The target is a WYL domain-containing protein from Gammaproteobacteria.

Its sequence: MVRALRQQQRLEVDYLGVTNPSREGRVIVPTRFVKTAQRWHLRAWCEQSQGYRDFVLSRFRGEPDLLGRPLTPLPEDIAWHTHITLCIRPDPRLSPAQQAALAADYGMANGELLLPSRAALANYLLLDMHIHTKMLDGNPAAQQLILANIDEVKPWLFGG

The starting design, a 64-residue minibinder: MEVIEIDIEEIIKLLEKKPNSSSENLRSDLEDFFKEYFGISEDDKQFLRIIIRFFLYFLKKNNR

Predicted complex (target, then binder):
């Protein structure tokens, strides 16, 4: 029984997406579970999109249908195995005293915090730190921190 | 930030090392497994139920 799960399995699933509520079955190959601060996800190869996607566990409907093993090896999960560094700084619009306090709170060397992350998880880290990547003119008192190397990180934030 | 990563292949490897579990008791064994090996807390009970249901479906389908 457990041996039957040892190999990758293609599943036909019903998934209710928030932004695109499709009722068509999806064929996915699960690889891992990921918990972020927000919720649990199933990271899986999605045959329709030909890419790895994170699916919110609570949005699956019904029972999956097992379709057997993939006929060819799955592509490498590049975003999962790529490591990047998030360069985090206090928002420069804050007062110097506020910036210094934040730097001390986060132990910033030379005014910045360097966070290694899987590329696949970078957006969750930024959300957890309340760092806005699409709206640079947000309230500095509410945001407090910025991503200083957004050009390097941004390709991983929108998916492939 | 706390991120928990659970590779499905690692779960399978660990489950292969347990005594021969019947499919009738697999839910309890999976609950104990996740609590014992991955440190999932009581606060994560709803997640535990979802993961367990997912694996029970996998195992029942493959057993037939």
């Amino acid at each position: 029984m457990v041996r039957a799960l040892r190999q990758q399995q293609r599943l036909e699933v019903d998934y209710l997406g928030v932004t695109n509520p499709s009722r068509e079955g999806r064929v996915i190959v699960p690889t891992r579970f990921v918990k972020t601060a927000q919720r649990w996800h199933l990271r899986a190869w999605c045959e329709q999109s030909q890419g790895y996607r994170d699916f919110v566990l609570s949005r699956f409907r019904g029972e999956p249908d097992l379709l057997g093993r993939p006929l060819t090896p799955l592509p490498e999960d590049i975003a999962w195995h790529t490591h990047i560094t998030l360069c985090i700084r206090p928002d420069p619009r804050l007062s110097p005293a506020q910036q210094a306090a934040l730097a001390a709170d986060y132990g910033m060397a030379n005014g910045e915090l360097l966070l290694p992350s899987r590329a696949a998880l970078a957006n969750y880290l930024l959300l957890d730190m309340h760092i806005h990547t699409k709206m640079l003119d947000g309230n500095p008192a509410a945001q407090q921190l910025i991503l200083a190397n957004i050009d390097e990180v941004k390709p991983w934030l929108f998916g492939g | 930030m706390e991120v928990i990563e659970i590779d499905i292949e690692e779960i399978i490897k660990l489950l292969e090392k347990k005594p021969n579990s019947s499919s009738e008791n697999l839910r309890s064994d999976l609950e104990d497994f996740f609590k014992e090996y991955f440190g999932i807390s009581e606060d994560d009970k709803q997640f535990l139920r979802i993961i367990i249901r997912f694996f029970l479906y996998f195992l029942k389908k493959n057993n037939r």

Every structure and binding outcome here comes from computation rather than experiment.

We begin with leucine in place of the binder's Ile12, glutamate in place of Asp44 and methionine in place of Phe47. Swapped into the starting design, they impair predicted binding. The original residues touch the target at Arg6, at Lys35 through a salt bridge, and at Trp40 and Leu57, respectively. The variant cannot be placed reliably, so we can't tell which contact suffers.

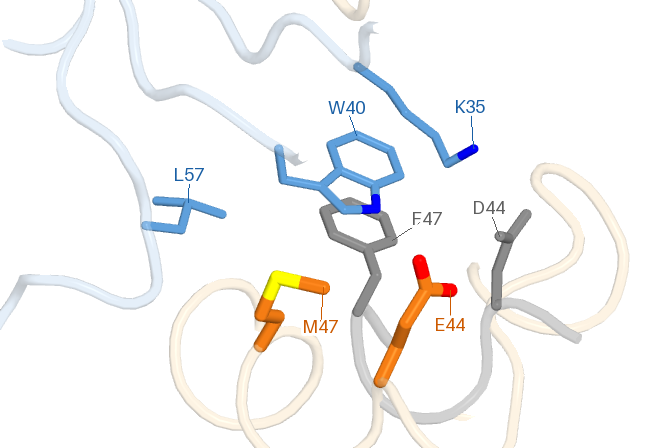
Positions 47 and 44 change to methionine and glutamate near target Lys35, Trp40 and Leu57, with old side chains gray, new ones orange and target residues blue. Only one of the repeated predictions is pictured each time, with dashes for its possible hydrogen bonds; only those that persist from model to model count as bonds in the text.

Glutamine in place of Glu9, with isoleucine in place of Gln46: probably a wash. Neither original residue holds a steady contact. Gln9 now hydrogen-bonds to the backbone of target Arg6, to no evident benefit, while Ile46 finds no lasting partner. We keep the starting design.

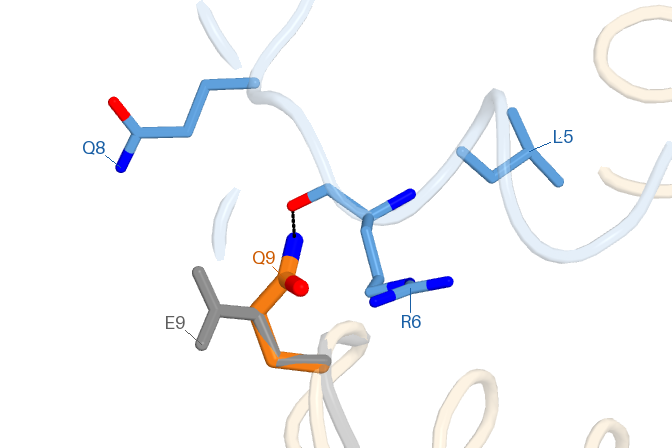
Glutamine replaces Glu9 near target Leu5, Arg6 and Gln8.

Isoleucine in place of Met1 and arginine in place of Phe58 probably leave the binder holding the target less tightly. Met1 lies against target Tyr124, Leu125 and Asp128, and Phe58 against Gln9 and Leu11. A charge beside that leucine may be unwelcome, but there is no trustworthy structure to check.

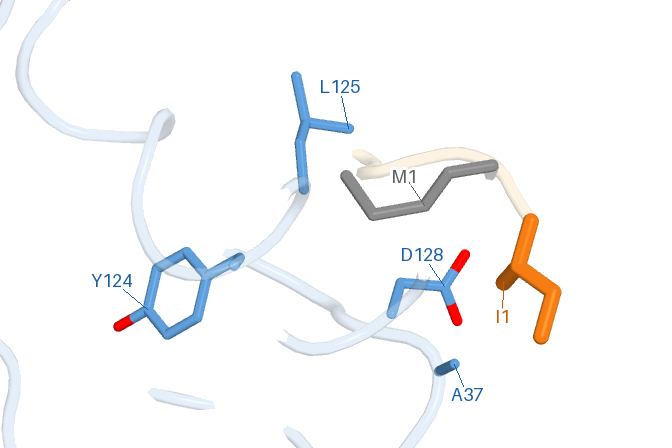
Isoleucine replaces Met1 near target Tyr124, Leu125 and Asp128.

Benchmarked against the running best, the variant with alanine in place of Val3 and arginine in place of Lys61 ranks far lower for predicted binding. Val3 only grazes target Val34, Lys35 and Leu121, and Lys61 rests on Leu66. These modest contacts hardly explain such a drop, and the variant's position is uncertain.

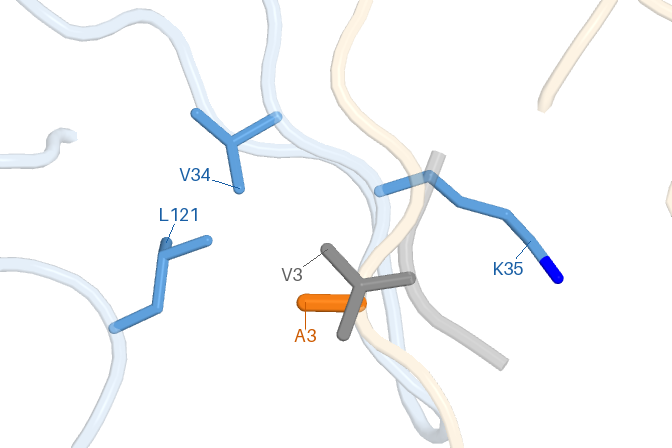
Alanine replaces Val3 near target Val34, Lys35 and Leu121.

Introducing threonine in place of Ile8 and tyrosine in place of Phe55 sharply lowers predicted affinity. Ile8 covers the target strand from Pro30 to Phe33, with a backbone hydrogen bond to Thr31, and Phe55 also meets Phe33. No dependable complex emerges, but both substitutions bring hydroxyls to a greasy patch, where burying them could be costly.

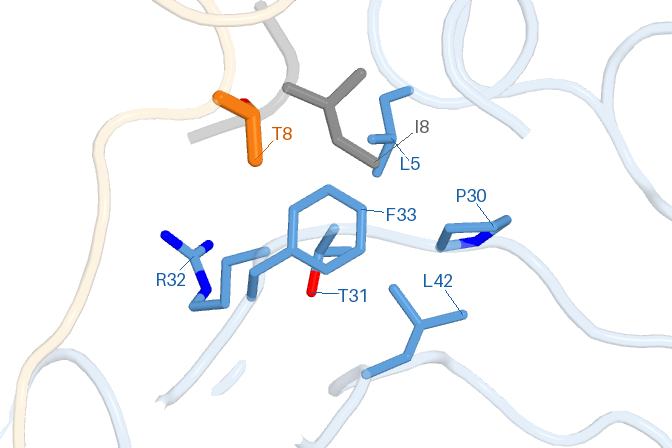
Threonine replaces Ile8 beside target Pro30 through Phe33.

Now take valine in place of Glu5, isoleucine in place of Gln46 and phenylalanine in place of Ile50. Together they boost predicted binding. Val5 stays on target Trp80, giving up the glutamate's salt bridge to Arg118, and Ile46 just brushes Leu57. Where Ile50 reached only Leu57, the larger ring also reaches Phe33 and Phe60. Filling that hydrophobic surface is a plausible explanation, though it isn't tested alone. This becomes the running best.

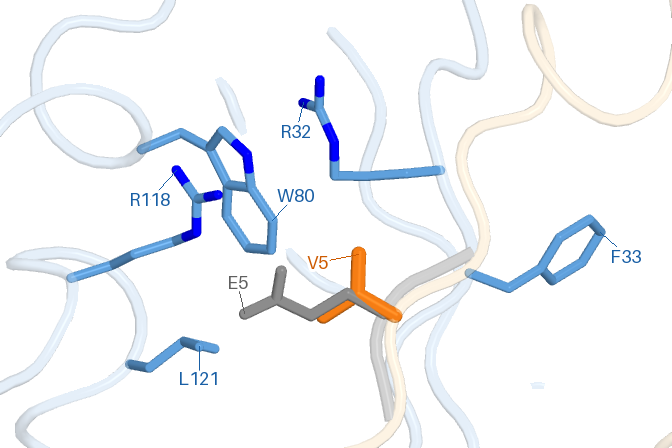
Valine replaces Glu5 near target Trp80 and Arg118.

Lysine in place of Phe47, with histidine in place of Arg53: probably a large impairment. Phe47 nestles against target Phe33 and Trp40, whereas lysine only skims Trp40 and Leu57. His53 trades a salt bridge to target Glu63 for a hydrogen bond. Exchanging a ring for a charge among aromatic neighbors looks the likelier cause.

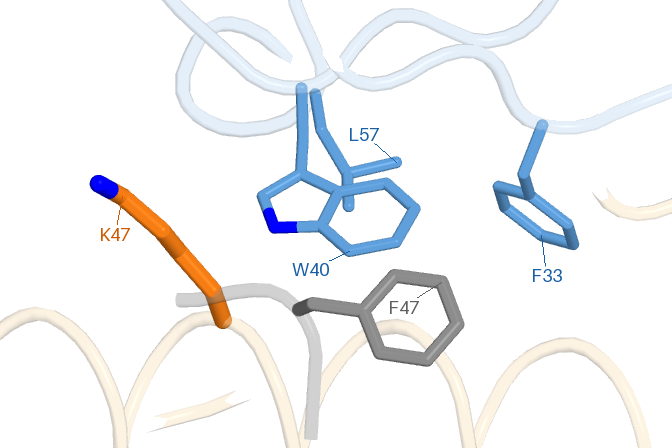
Lysine replaces Phe47 near target Phe33, Trp40 and Leu57.

Threonine in place of Arg53 and lysine in place of Tyr57 probably make the binder hold on more tightly. Thr53 still touches target Glu63, but without a salt bridge. Lys57 keeps the tyrosine's hydrogen bond to the backbone of target Pro64 and pairs with Glu63 and Asp65. The positive charge seems better placed here to meet that acidic edge. We carry both forward in the running best.

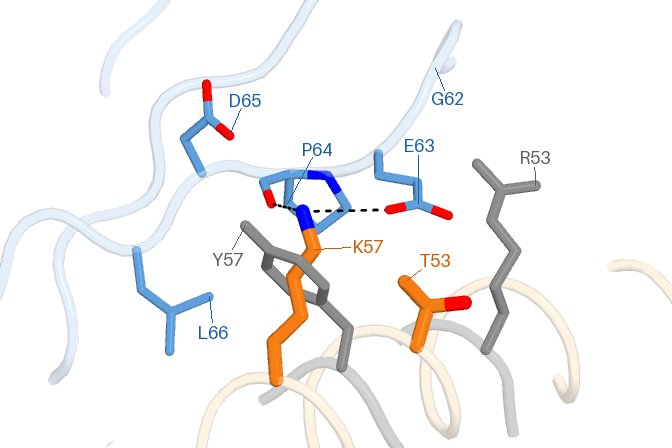
Lysine replaces Tyr57 and threonine replaces Arg53 along target Gly62 through Leu66.

Against that design, the variant with leucine in place of Ile12 and methionine in place of Phe47 ranks lower for predicted binding. Position 12 shifts from target Leu5 and Arg6 to Gln7. Met47 keeps Trp40 and Leu57 but loses Phe33, suggesting that a flexible chain fills this space less well than a ring.

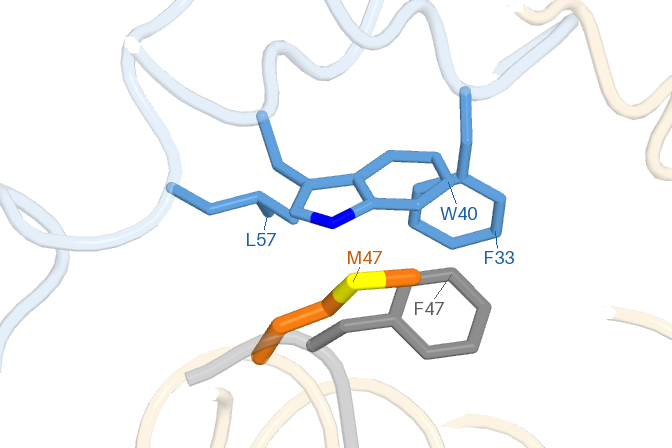
Methionine replaces Phe47 near target Phe33, Trp40 and Leu57.

Introducing isoleucine in place of Val5, leucine in place of Ile8 and methionine in place of Phe47 lowers predicted affinity. Positions 5 and 8 keep their partners, including the backbone bond to target Thr31. Met47 again misses target Phe33, and that recurring loss makes it the main suspect.

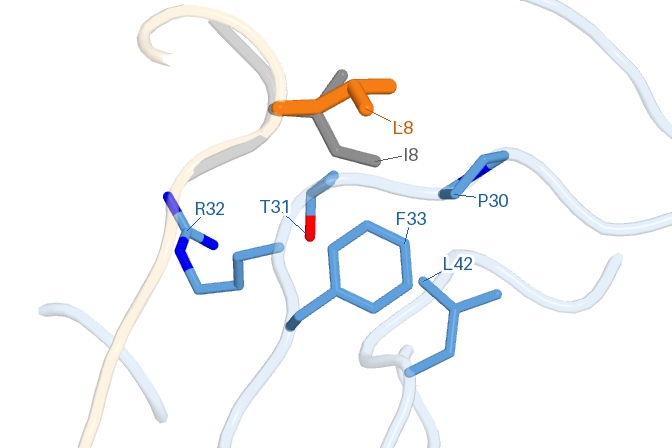
Leucine replaces Ile8 beside target Pro30 through Phe33.

Swapped into the running best, asparagine in place of Glu16 and glutamine in place of Phe58 leave predicted binding about the same. The salt bridge from position 16 to target Arg6 disappears. Gln58 gives up the ring's contacts with Ala4, Gln9 and Leu66, but hydrogen-bonds to the Arg6 backbone. Either these contacts matter little or the changes cancel, and we keep neither substitution.

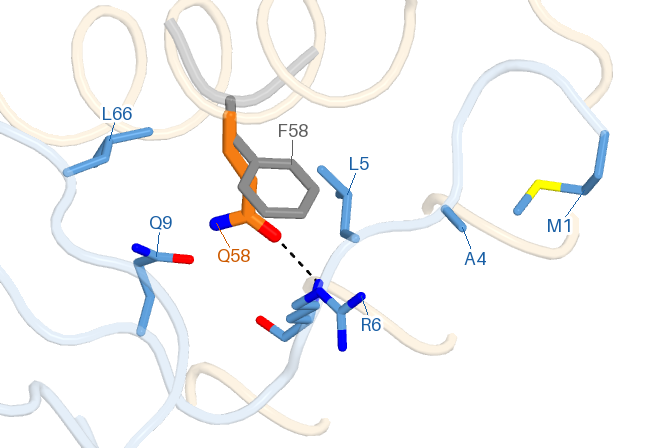
Glutamine replaces Phe58 near target Leu5, Arg6, Gln9 and Leu66.

Lysine in place of Asp7, with valine in place of Ile8: a probable impairment. The smaller Val8 preserves the contacts along the target strand. Asp7, however, forms a salt bridge with target Arg32, and lysine puts a positive charge beside that arginine. Repulsion is the natural reading.

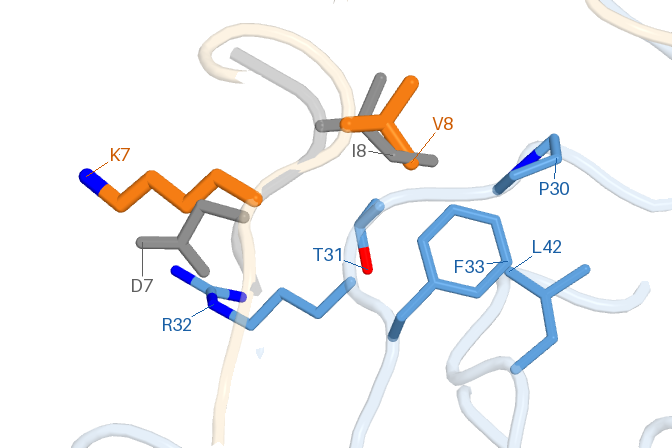
Valine replaces Ile8 and lysine replaces Asp7 near target Thr31, Arg32 and Phe33.

Probably, leucine in place of Ile4 and phenylalanine in place of Ile51 loosen the binder's grip. Leu4 retains the backbone hydrogen bond to target Lys35 but no longer packs against it, and leucine generally favors strands less than isoleucine does. Phe51 still meets target Phe33, with no new partner to show for its bulk.

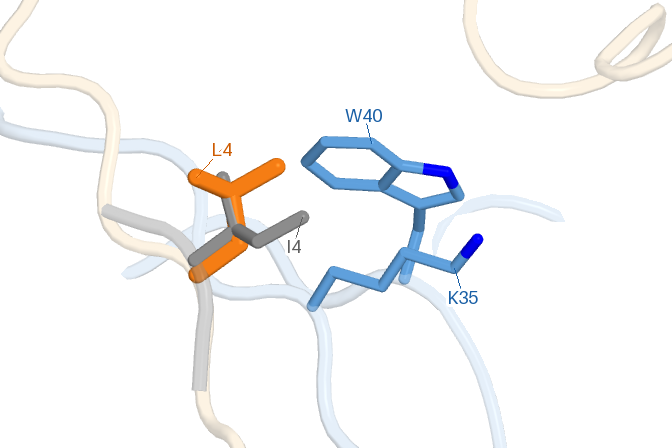
Leucine replaces Ile4 near target Lys35 and Trp40.

The variant with leucine in place of Met1, valine in place of Ile12 and glutamine in place of Leu59 ranks below the running best for predicted binding. Leu1 adds target Leu125 to its contact with Asp128, and position 59 has no steady partner either way. The shorter Val12 loses target Arg6 and scarcely reaches Leu5, which may account for the decline.

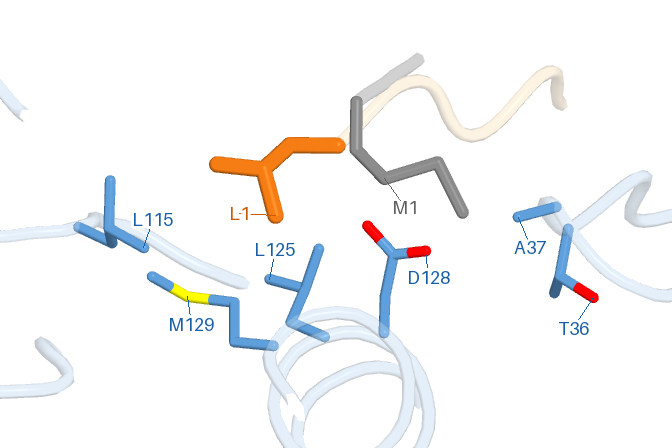
Leucine replaces Met1 near target Leu125 and Asp128.

Introducing phenylalanine in place of Glu2 and methionine in place of Lys57 greatly lowers predicted affinity. Position 2 only brushes the target around Lys35, before and after. Met57 touches target Pro64 and Leu66, but the salt bridges to Glu63 and Asp65 vanish, along with the hydrogen bond to Pro64. That supports a need for the lysine's charged tip.

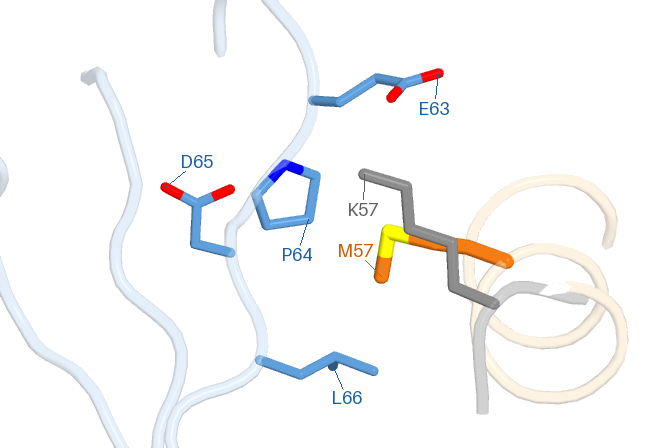
Methionine replaces Lys57 beside target Glu63 through Leu66.

Swapped in together, arginine in place of Glu16 and methionine in place of Ile46 impair predicted binding. Arg16 cannot pair with target Arg6 and only grazes Gln7, while Met46 keeps Ser58 but loses Leu57. The asparagine variant lost the same salt bridge without evident harm, so the added charge or the lost packing may matter more.

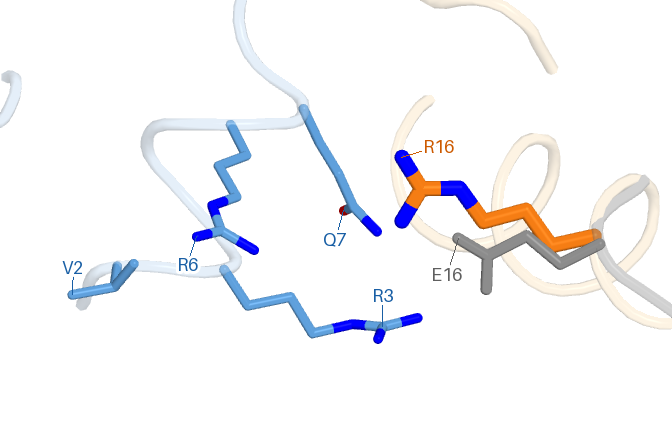
Arginine replaces Glu16 near target Arg6 and Gln7.

Aspartate in place of Glu2, alanine in place of Val3 and arginine in place of Leu59: probably a severe impairment. Positions 2 and 59 have little or no target contact. Val3 now rests on target Leu121, which alanine hardly reaches, and binder Phe50 also loses target Phe33 and Leu42. Both variants carrying Ala3 fall steeply, hinting that size matters there.

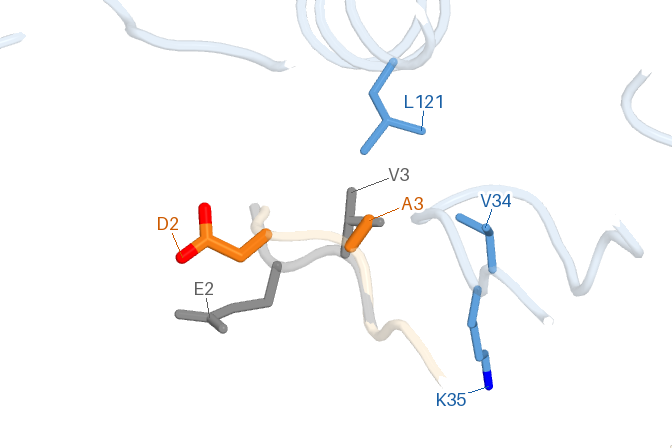
Alanine replaces Val3 and aspartate replaces Glu2 near target Val34, Lys35 and Leu121.

Serine in place of Val3 and valine in place of Glu16 probably leave binding weaker. Small, polar Ser3 makes only glancing contact with target Leu121, much as alanine does, and Val16 loses target Val2 and Arg6. Either could contribute, though the pattern at position 3 is consistent.

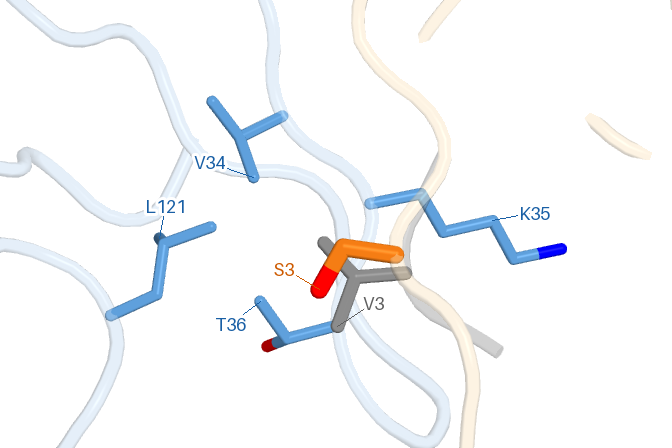
Serine replaces Val3 near target Val34, Lys35, Thr36 and Leu121.

Benchmarked against the running best, the variant with isoleucine in place of Val3 and threonine in place of Ile51 ranks higher for predicted binding. Ile3 keeps target Leu121 and extends to Leu125, while Thr51 maintains the contact with target Phe33. The longer hydrophobic reach is the likelier benefit, although the two aren't separated. We keep both.

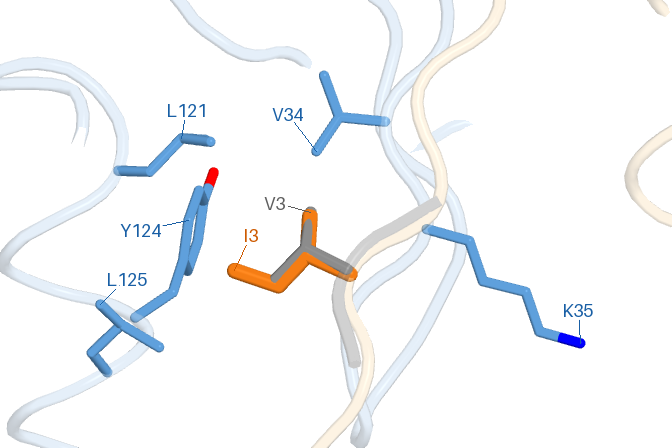
Isoleucine replaces Val3 near target Leu121, Tyr124 and Leu125.

That variant is the best overall, with a confidently modelled interface and predicted binding far better than at the start.

Its sequence: MEIIVIDIEEIIKLLEKKPNSSSENLRSDLEDFFKEYFGISEDDKIFLRFTITFFLKFLKKNNR

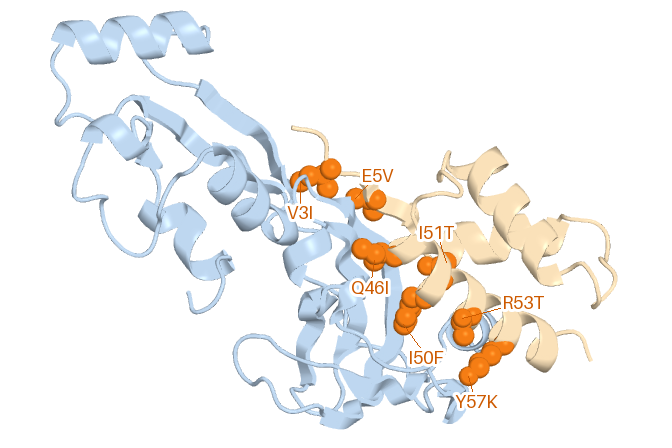
The final complex shows the target in pale blue and the binder in pale orange, with side chains that differ from the start as orange spheres.

So what does this target want? The predictions favor a binder that pairs with its exposed strand, through backbone hydrogen bonds from binder Ile4, Ile6 and Ile8 to target Lys35, Phe33 and Thr31. Alongside, they favor aromatic rings at binder positions 47 and 50, covering target Phe33, Trp40, Leu57 and Phe60, with Ile46 and Phe54 extending the packing. Position 3 does best with a sizable branched hydrophobe against target Leu121 and Leu125, and valine at 5 sits comfortably on Trp80. For charge, they favor aspartate at 7 opposite target Arg32 and lysine at 57 opposite Glu63.

They disfavor small residues at 3, methionine or lysine at 47, a positive charge at 7 and removal of the charge at 57. Hydroxyls at 8 and 55 look risky, though threonine at 51 is tolerated near the same patch. Since every substitution arrives with others, each of these preferences remains an inference.